Nanobody mutations against a Thermococcus DUF4258 protein

The surface covered by this nanobody comprised a helix, the loops beside it and a nearby strand of a DUF4258 domain-containing protein from Thermococcus. All structures were computed, and each mutation's effect came from comparing predicted interfaces, with nothing measured.

Target sequence: MDFTKFVAMLRSKSISDVTVTPHCGYRLQVRGIPKGLVKELLYNPQGLRGVIQQAPEGRFKLYYAYTEDKDLIIIVDARHVKSKLKLTVVTVFPQPSKRRTKVKEYGGEE

Starting nanobody: QVQLVESGGGMVQPGGSLRLSCAASGFTFNNYFMAWVRRAPGKGPEWVSTIGPRGYVTYYADSVKGRFTISRDNAKNTLYLQMNSLKPEDTALYYCARVYRKSTLPGLGGLDYWGQGTQVTVSS

Predicted structure:
Amino acid sequence: MDFTKFVAMLRSKSISDVTVTPHCGYRLQVRGIPKGLVKELLYNPQGLRGVIQQAPEGRFKLYYAYTEDKDLIIIVDARHVKSKLKLTVVTVFPQPSKRRTKVKEYGGEE
Amino acid sequence: QVQLVESGGGMVQPGGSLRLSCAASGFTFNNYFMAWVRRAPGKGPEWVSTIGPRGYVTYYADSVKGRFTISRDNAKNTLYLQMNSLKPEDTALYYCARVYRKSTLPGLGGLDYWGQGTQVTVSS
Repeated sequence: MDFTKFVAMLRSKSISDVTVTPHCGYRLQVRGIPKGLVKELLYNPQGLRGVIQQAPEGRFKLYYAYTEDKDLIIIVDARHVKSKLKLTVVTVFPQPSKRRTKVKEYGGEE
Repeated sequence: QVQLVESGGGMVQPGGSLRLSCAASGFTFNNYFMAWVRRAPGKGPEWVSTIGPRGYVTYYADSVKGRFTISRDNAKNTLYLQMNSLKPEDTALYYCARVYRKSTLPGLGGLDYWGQGTQVTVSS
């Protein structure tokens, strides 16, 4: 999947569906991170701070604002379906924002 | 320009109910987390509840959990707070507030625009 096209579709809210894998859902529950928060961020990417493509097939690591000193990392598998994205959430974890170095800034709207 | 206008306050007896509304204009309402904050006489602001842009996540202060319900109607650009089982300590000026994009966690941090407030008074 093309990186520039993916980011453009994410920022234009061209997402038809967001699914969380069973394994990811269990880990979210254990960590006290609401599934609803993950969906809110993906459907409304105004807090998006960075994007890394991890696989040409369409795996992306997304950096969202979480706290003043931490990002929420959301890793998704993306597919095109009828000119929209279907996203499968594979992994979610918090990470200190200072560790967001050398990330290609395809950044969110100000 | 951003405008937030609260309504629905009033006087009720303990155990009563009220529904607050907040009409939003001047921004894309469904892009923002929204919050209710209250200020009791002589006290600082207290965060009450926060809701995500599409309503997929809600948060409540411990003092109001189970009694208050935050909701939104994005087609009408309106935020709501349903308040049940009201207590005298719920007496306050209630504000609708917009959450600044840098913070997605609940609380007083990151509130950039506030309404003028609507008064809720709970007394026998």

Numbering ran sequentially along each chain, without an antibody scheme, and every mutation was in the binder. At the start, its CDR2 loop lay against the target helix around Glu40, CDR1 reached target Lys13, Leu37 and Gln46, and CDR3 met target Gln46, Tyr66, Thr67 and Glu109.

Isoleucine in place of Arg101, in CDR3, gave a predicted gain over the start. The arginine had hydrogen-bonded to the backbone of target Gln46 and Glu109 while resting against Gln46. Isoleucine kept only the packing, which suggested that those bonds did little to repay the cost of holding a long, charged side chain still. This design became the running best.

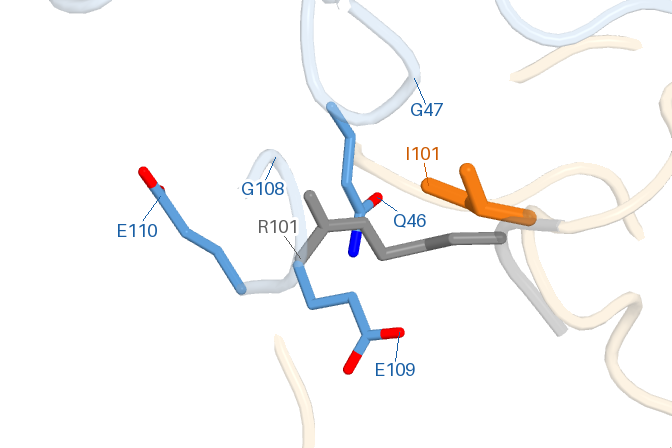
Isoleucine (orange) in place of Arg101 (gray), with target residues including Gln46 and Glu109 in blue. In every panel, a dashed line is a polar contact in that particular model; the text follows the consensus of the predictions, so the two can differ.

Arginine in place of Ile101, asparagine in place of Leu105 and valine in place of Leu111 together brought a large predicted loss. Within CDR3, Ile101 had touched target Gln46, Leu105 had lain against target Tyr66 and Thr67, and Leu111 had no regular partner. Losing two hydrophobic contacts may have mattered, but the variant could not be placed reliably. It was dropped.

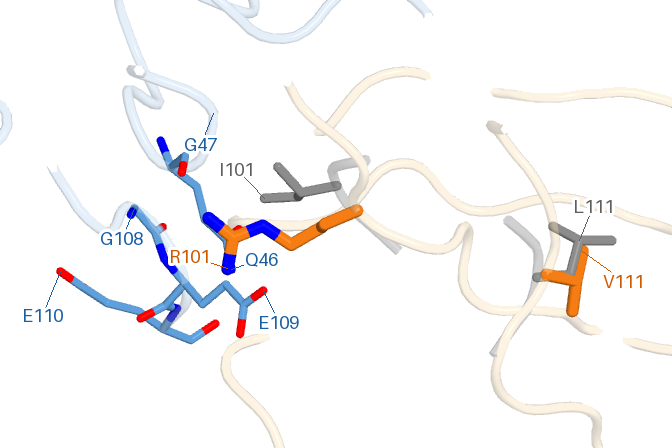
Arginine in place of Ile101 and valine in place of Leu111, overlaid on the earlier pose with target Gln46 and Glu109.

With alanine in place of Tyr59, the design was expected to be a weaker binder than the running best. The CDR2 tyrosine had leaned on target Pro34, whereas alanine made no lasting contact. Aromatic rings pack well against proline, and a methyl group probably fell short. Tyr59 stayed.

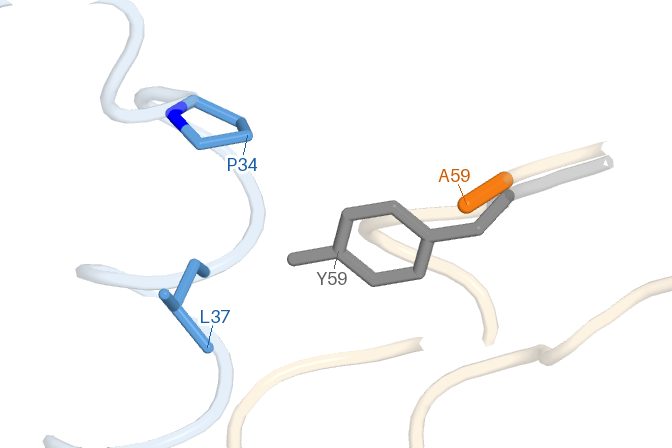
Alanine in place of Tyr59, with target Pro34 and Leu37.

Leucine in place of Val57 produced a large predicted loss. This CDR2 valine had nestled among target Pro34, Gly36, Leu37 and Glu40, hydrogen-bonding to Glu40 through its backbone. The variant had no dependable pose, so crowding by the longer side chain was only an inference. Valine was retained.

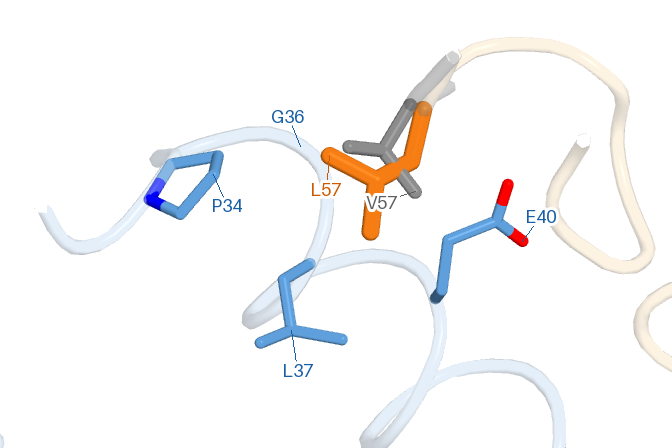
Leucine in place of Val57, overlaid on the earlier pose with target Pro34, Gly36, Leu37 and Glu40.

A design with lysine in place of Tyr56 was expected to be a much weaker binder. The CDR2 tyrosine had covered target Gly36, Lys39, Glu40 and Tyr43, with a backbone hydrogen bond to Glu40. A charge may have suited this packing site poorly, especially beside Lys39, although the new arrangement was too uncertain to tell. The mutation was discarded.

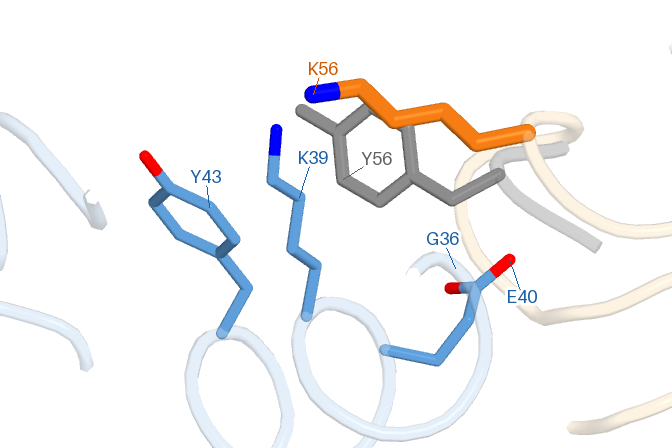
Lysine in place of Tyr56, overlaid on the earlier pose with target Lys39, Glu40 and Tyr43.

Proline in place of Thr104 left predicted binding about the same. The CDR3 threonine had touched target Leu37 and formed hydrogen bonds with the backbone of target Tyr66. Proline, which has neither an amide hydrogen nor a hydroxyl, instead packed against target Ala65 and Tyr66, perhaps an even trade. The running best was unchanged.

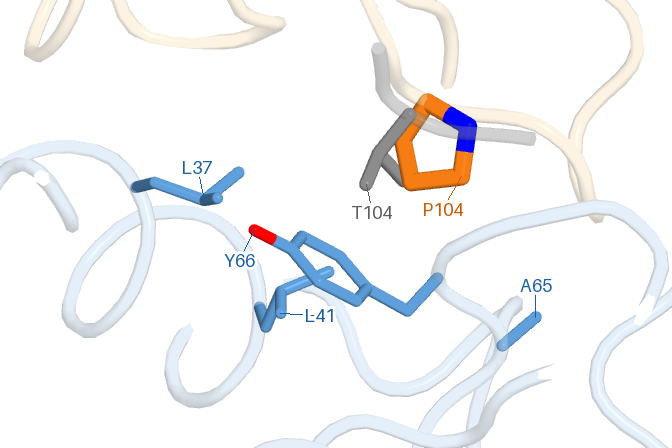
Proline in place of Thr104, with target Leu37, Ala65 and Tyr66.

Arginine in place of Asn31, in CDR1, led to a large predicted loss and was set aside. Asparagine had hydrogen-bonded to target Lys13 and touched target Gln46. No trustworthy pose emerged, but a longer, positive side chain could plausibly have been repelled by that lysine.

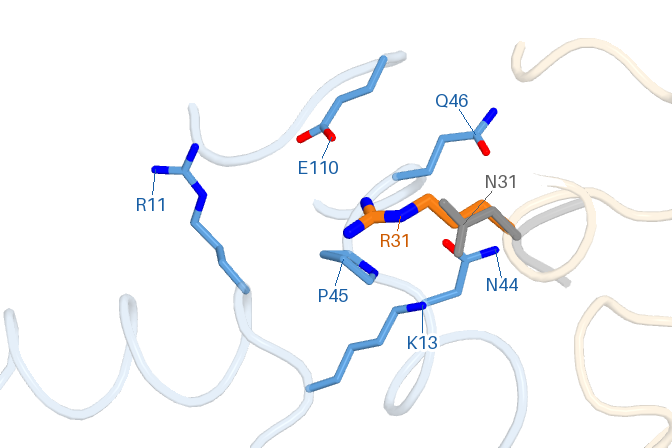
Arginine in place of Asn31, with target Arg11, Lys13, Asn44 and Gln46.

Leucine in place of Tyr56, paired with arginine in place of Lys102, was expected to make a stronger binder. Leucine preserved the contacts with target Gly36, Lys39, Glu40 and Tyr43, so a ring seemed unnecessary there. In CDR3, Lys102 had only grazed target Arg49, Ala65 and Thr67, and the arginine sat near the like charge of Arg49. Binder Val57 also lost its backbone bond to Glu40. These contacts did not explain the gain, and neither mutation could be credited alone. Both entered the running best.

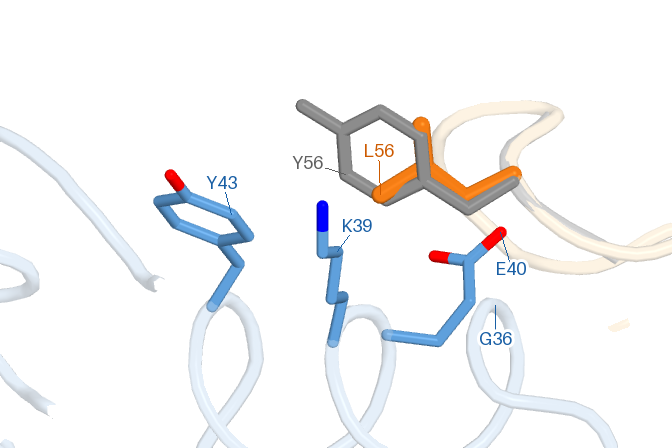
Leucine in place of Tyr56, with target Gly36, Lys39, Glu40 and Tyr43.

Combining lysine in place of Arg54, tyrosine in place of Gly55 and histidine in place of Arg102 caused a large predicted loss. Binder Arg54 and Gly55 had both offered backbone hydrogen bonds to target Glu40, Arg54 had touched target Tyr43, and Arg102 had been near target Arg49. Replacing the flexible glycine may have distorted CDR2, but without a reliable pose the cause remained open. None was kept.

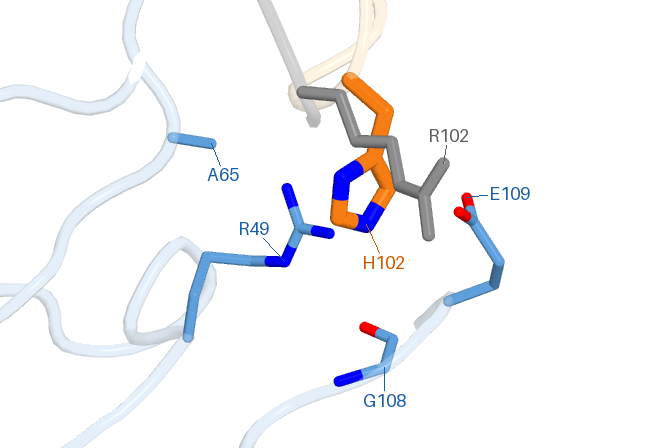
Histidine in place of Arg102, overlaid on the earlier pose with target Arg49 and Ala65.

Tyrosine in place of Leu105 made no appreciable difference to predicted binding. Both side chains lay against target Tyr66 and Thr67, suggesting that this CDR3 position accepted either a large aliphatic group or a ring. The running best kept leucine.

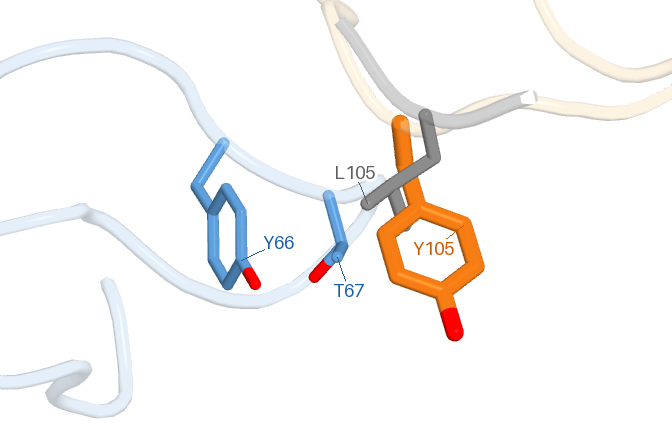
Tyrosine in place of Leu105, with target Tyr66 and Thr67.

With isoleucine in place of Arg54 and phenylalanine in place of Tyr100, a much weaker binder was expected. Yet position 54 still touched target Tyr43 and bonded through its backbone to target Glu40, and binder Val57 regained its own bond to Glu40. Position 100, in CDR3, had no consistent target contact before or after. The contacts left the loss unexplained, and the pair was dropped.

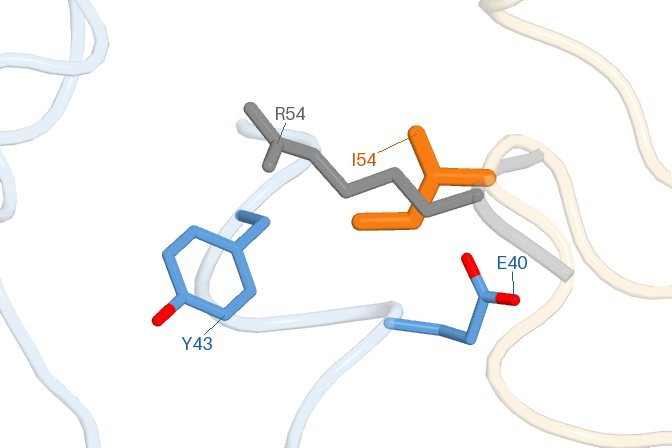
Isoleucine in place of Arg54, with target Glu40 and Tyr43.

Asparagine in place of Ser103, isoleucine in place of Thr104 and tyrosine in place of Leu105 yielded a predicted gain. Serine had lacked a steady partner, whereas asparagine reached target Thr67 and Glu68. Thr104 had only brushed the target in the running best, but isoleucine packed against target Tyr66. Tyrosine kept the leucine's contacts with Tyr66 and Thr67, and both Ile104 and Tyr105 made backbone-to-backbone hydrogen bonds with Tyr66. Binder Arg102 also settled against target Ala65.

CDR3 thus appeared to pair more closely with the target strand. Tyrosine alone had changed little, so the gain probably required at least one of its new neighbours. All three mutations were carried forward.

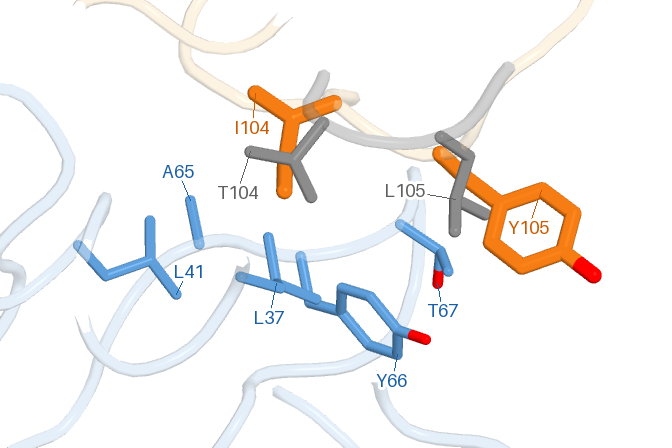
Isoleucine in place of Thr104 and tyrosine in place of Leu105, with target Ala65, Tyr66 and Thr67.

A design carrying isoleucine in place of Arg54, phenylalanine in place of Ile101 and alanine in place of Ile104 showed a large predicted loss. Positions 54 and 104 kept their contacts, and phenylalanine reached target Gly108 and Glu109 as well as Gln46. However, binder Arg102 left target Ala65, and binder Asn103 left target Thr67 and Glu68. A looser CDR3 may have contributed, as may Ile54, which had appeared in another large loss. The running best stood.

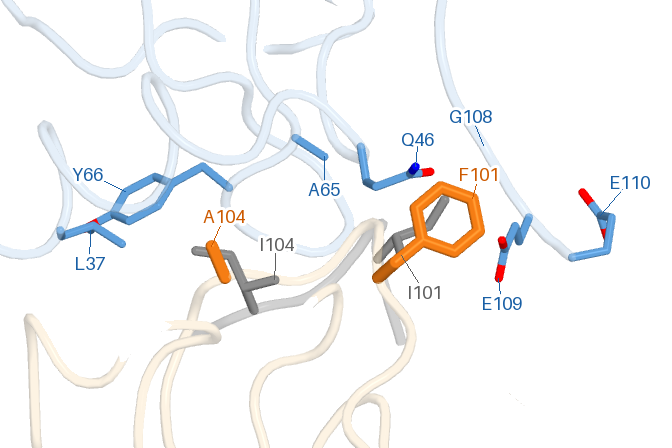
Phenylalanine in place of Ile101 and alanine in place of Ile104, with target Gln46, Tyr66 and Glu109.

Serine in place of Asn31 was expected to bind about as well as the running best. It exchanged the contacts with target Lys13 and Gln46 for a backbone hydrogen bond to target Asn44, while binder Asn103 lost touch with target Glu68. The Lys13 bond therefore seemed dispensable with a small, neutral replacement. Asn31 remained.

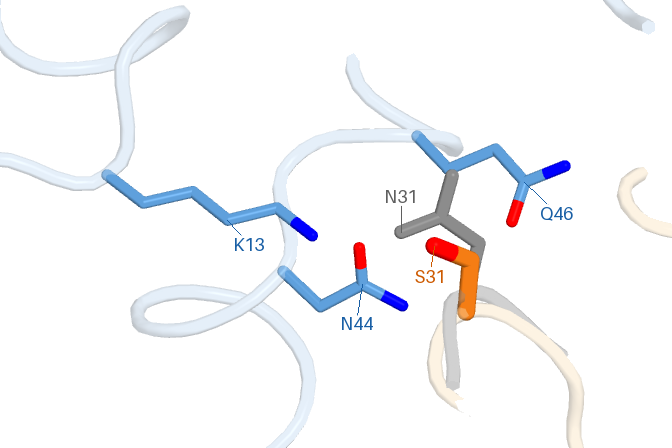
Serine in place of Asn31, with target Lys13, Asn44 and Gln46.

Threonine in place of Val57 resulted in a predicted loss. It still touched target Gly36 and Leu37, but no longer Pro34 or Glu40. Threonine has nearly the shape of valine, with a hydroxyl for one methyl, so the site appeared to prefer a nonpolar group. Valine stayed.

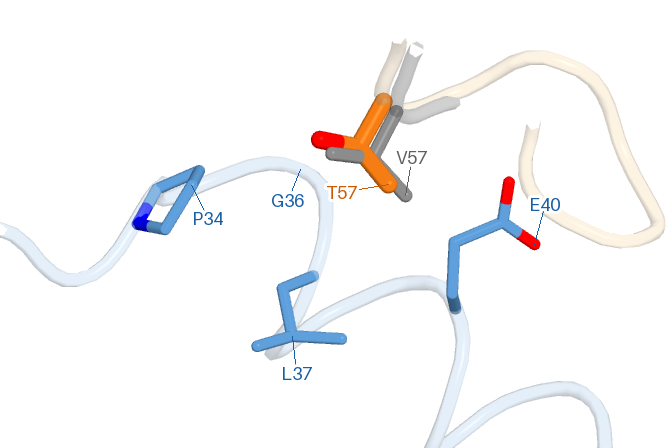
Threonine in place of Val57, with target Pro34, Gly36, Leu37 and Glu40.

Asparagine in place of Gly52, histidine in place of Val57 and valine in place of Tyr105 were expected to give a much weaker binder. Gly52, in CDR2, had skimmed target Glu40, Val57 had fitted against the helix, and Tyr105 had paired with the strand. Extra bulk in CDR2 was a possible cause, but no convincing complex was predicted. The design was rejected.

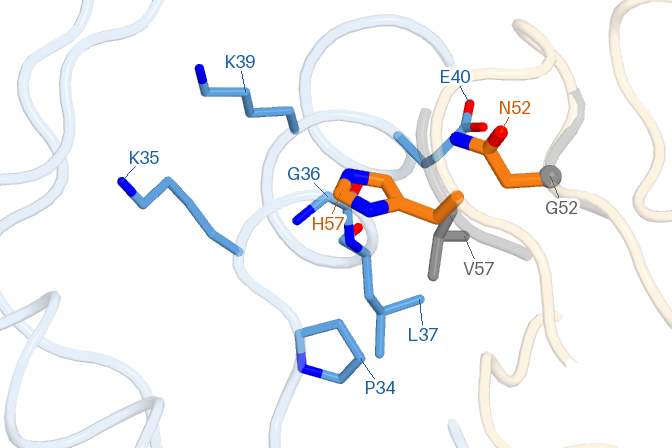
Histidine in place of Val57 and asparagine in place of Gly52, overlaid on the earlier pose with target Pro34, Leu37 and Glu40.

Alanine in place of Gly52, aspartate in place of Leu56 and serine in place of Ile101 came out as a large predicted loss. Gly52 had lain just within reach of target Glu40, Leu56 had covered target Gly36, Lys39 and Glu40, and Ile101 had met target Gln46. Aspartate could have been repelled by Glu40, though the uncertain pose and simultaneous mutations prevented a firm explanation. None was adopted.

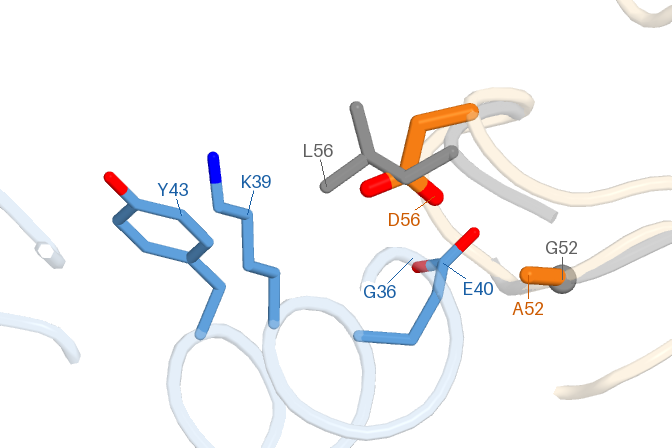
Aspartate in place of Leu56 and alanine in place of Gly52, overlaid on the earlier pose with target Lys39, Glu40 and Tyr43.

The best design overall differed from the start by Leu56, Ile101, Arg102, Asn103, Ile104 and Tyr105. Its interface was confidently predicted, and it was expected to be a much stronger binder than the starting nanobody.

Final sequence: QVQLVESGGGMVQPGGSLRLSCAASGFTFNNYFMAWVRRAPGKGPEWVSTIGPRGLVTYYADSVKGRFTISRDNAKNTLYLQMNSLKPEDTALYYCARVYIRNIYPGLGGLDYWGQGTQVTVSS

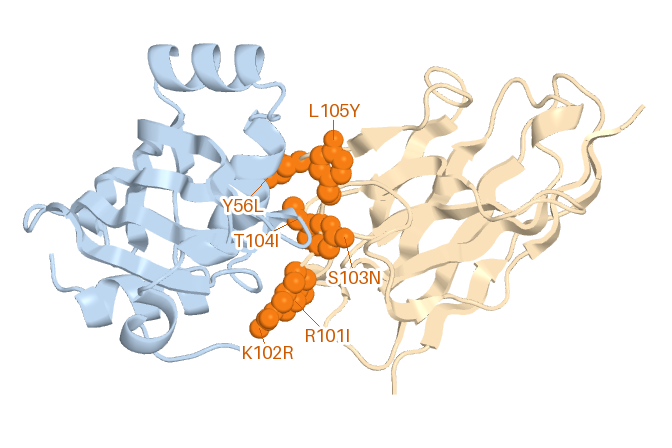
The whole final complex, with the target pale blue, the binder pale orange and side chains that differ from the start as orange spheres.

Against this target, the predictions favored a CDR2 whose backbone at positions 54 to 56 hydrogen-bonded to target Glu40, supported by leucine or tyrosine at 56, compact nonpolar valine at 57 and tyrosine at 59 against target Pro34. In CDR3 they favored isoleucine over arginine at 101, beside target Gln46, and Asn103, Ile104 and Tyr105 as a group along the strand, with backbone pairing to target Tyr66. In CDR1, position 31 accepted asparagine or serine, while Phe33 rested on target Leu37 and was never varied.

They disfavored arginine at binder position 31, charge at 56, extra size or polarity at 57, and removal of the ring at 59. Keeping binder Gly52, Arg54 and Gly55 also looked prudent, although those residues were only ever changed alongside others.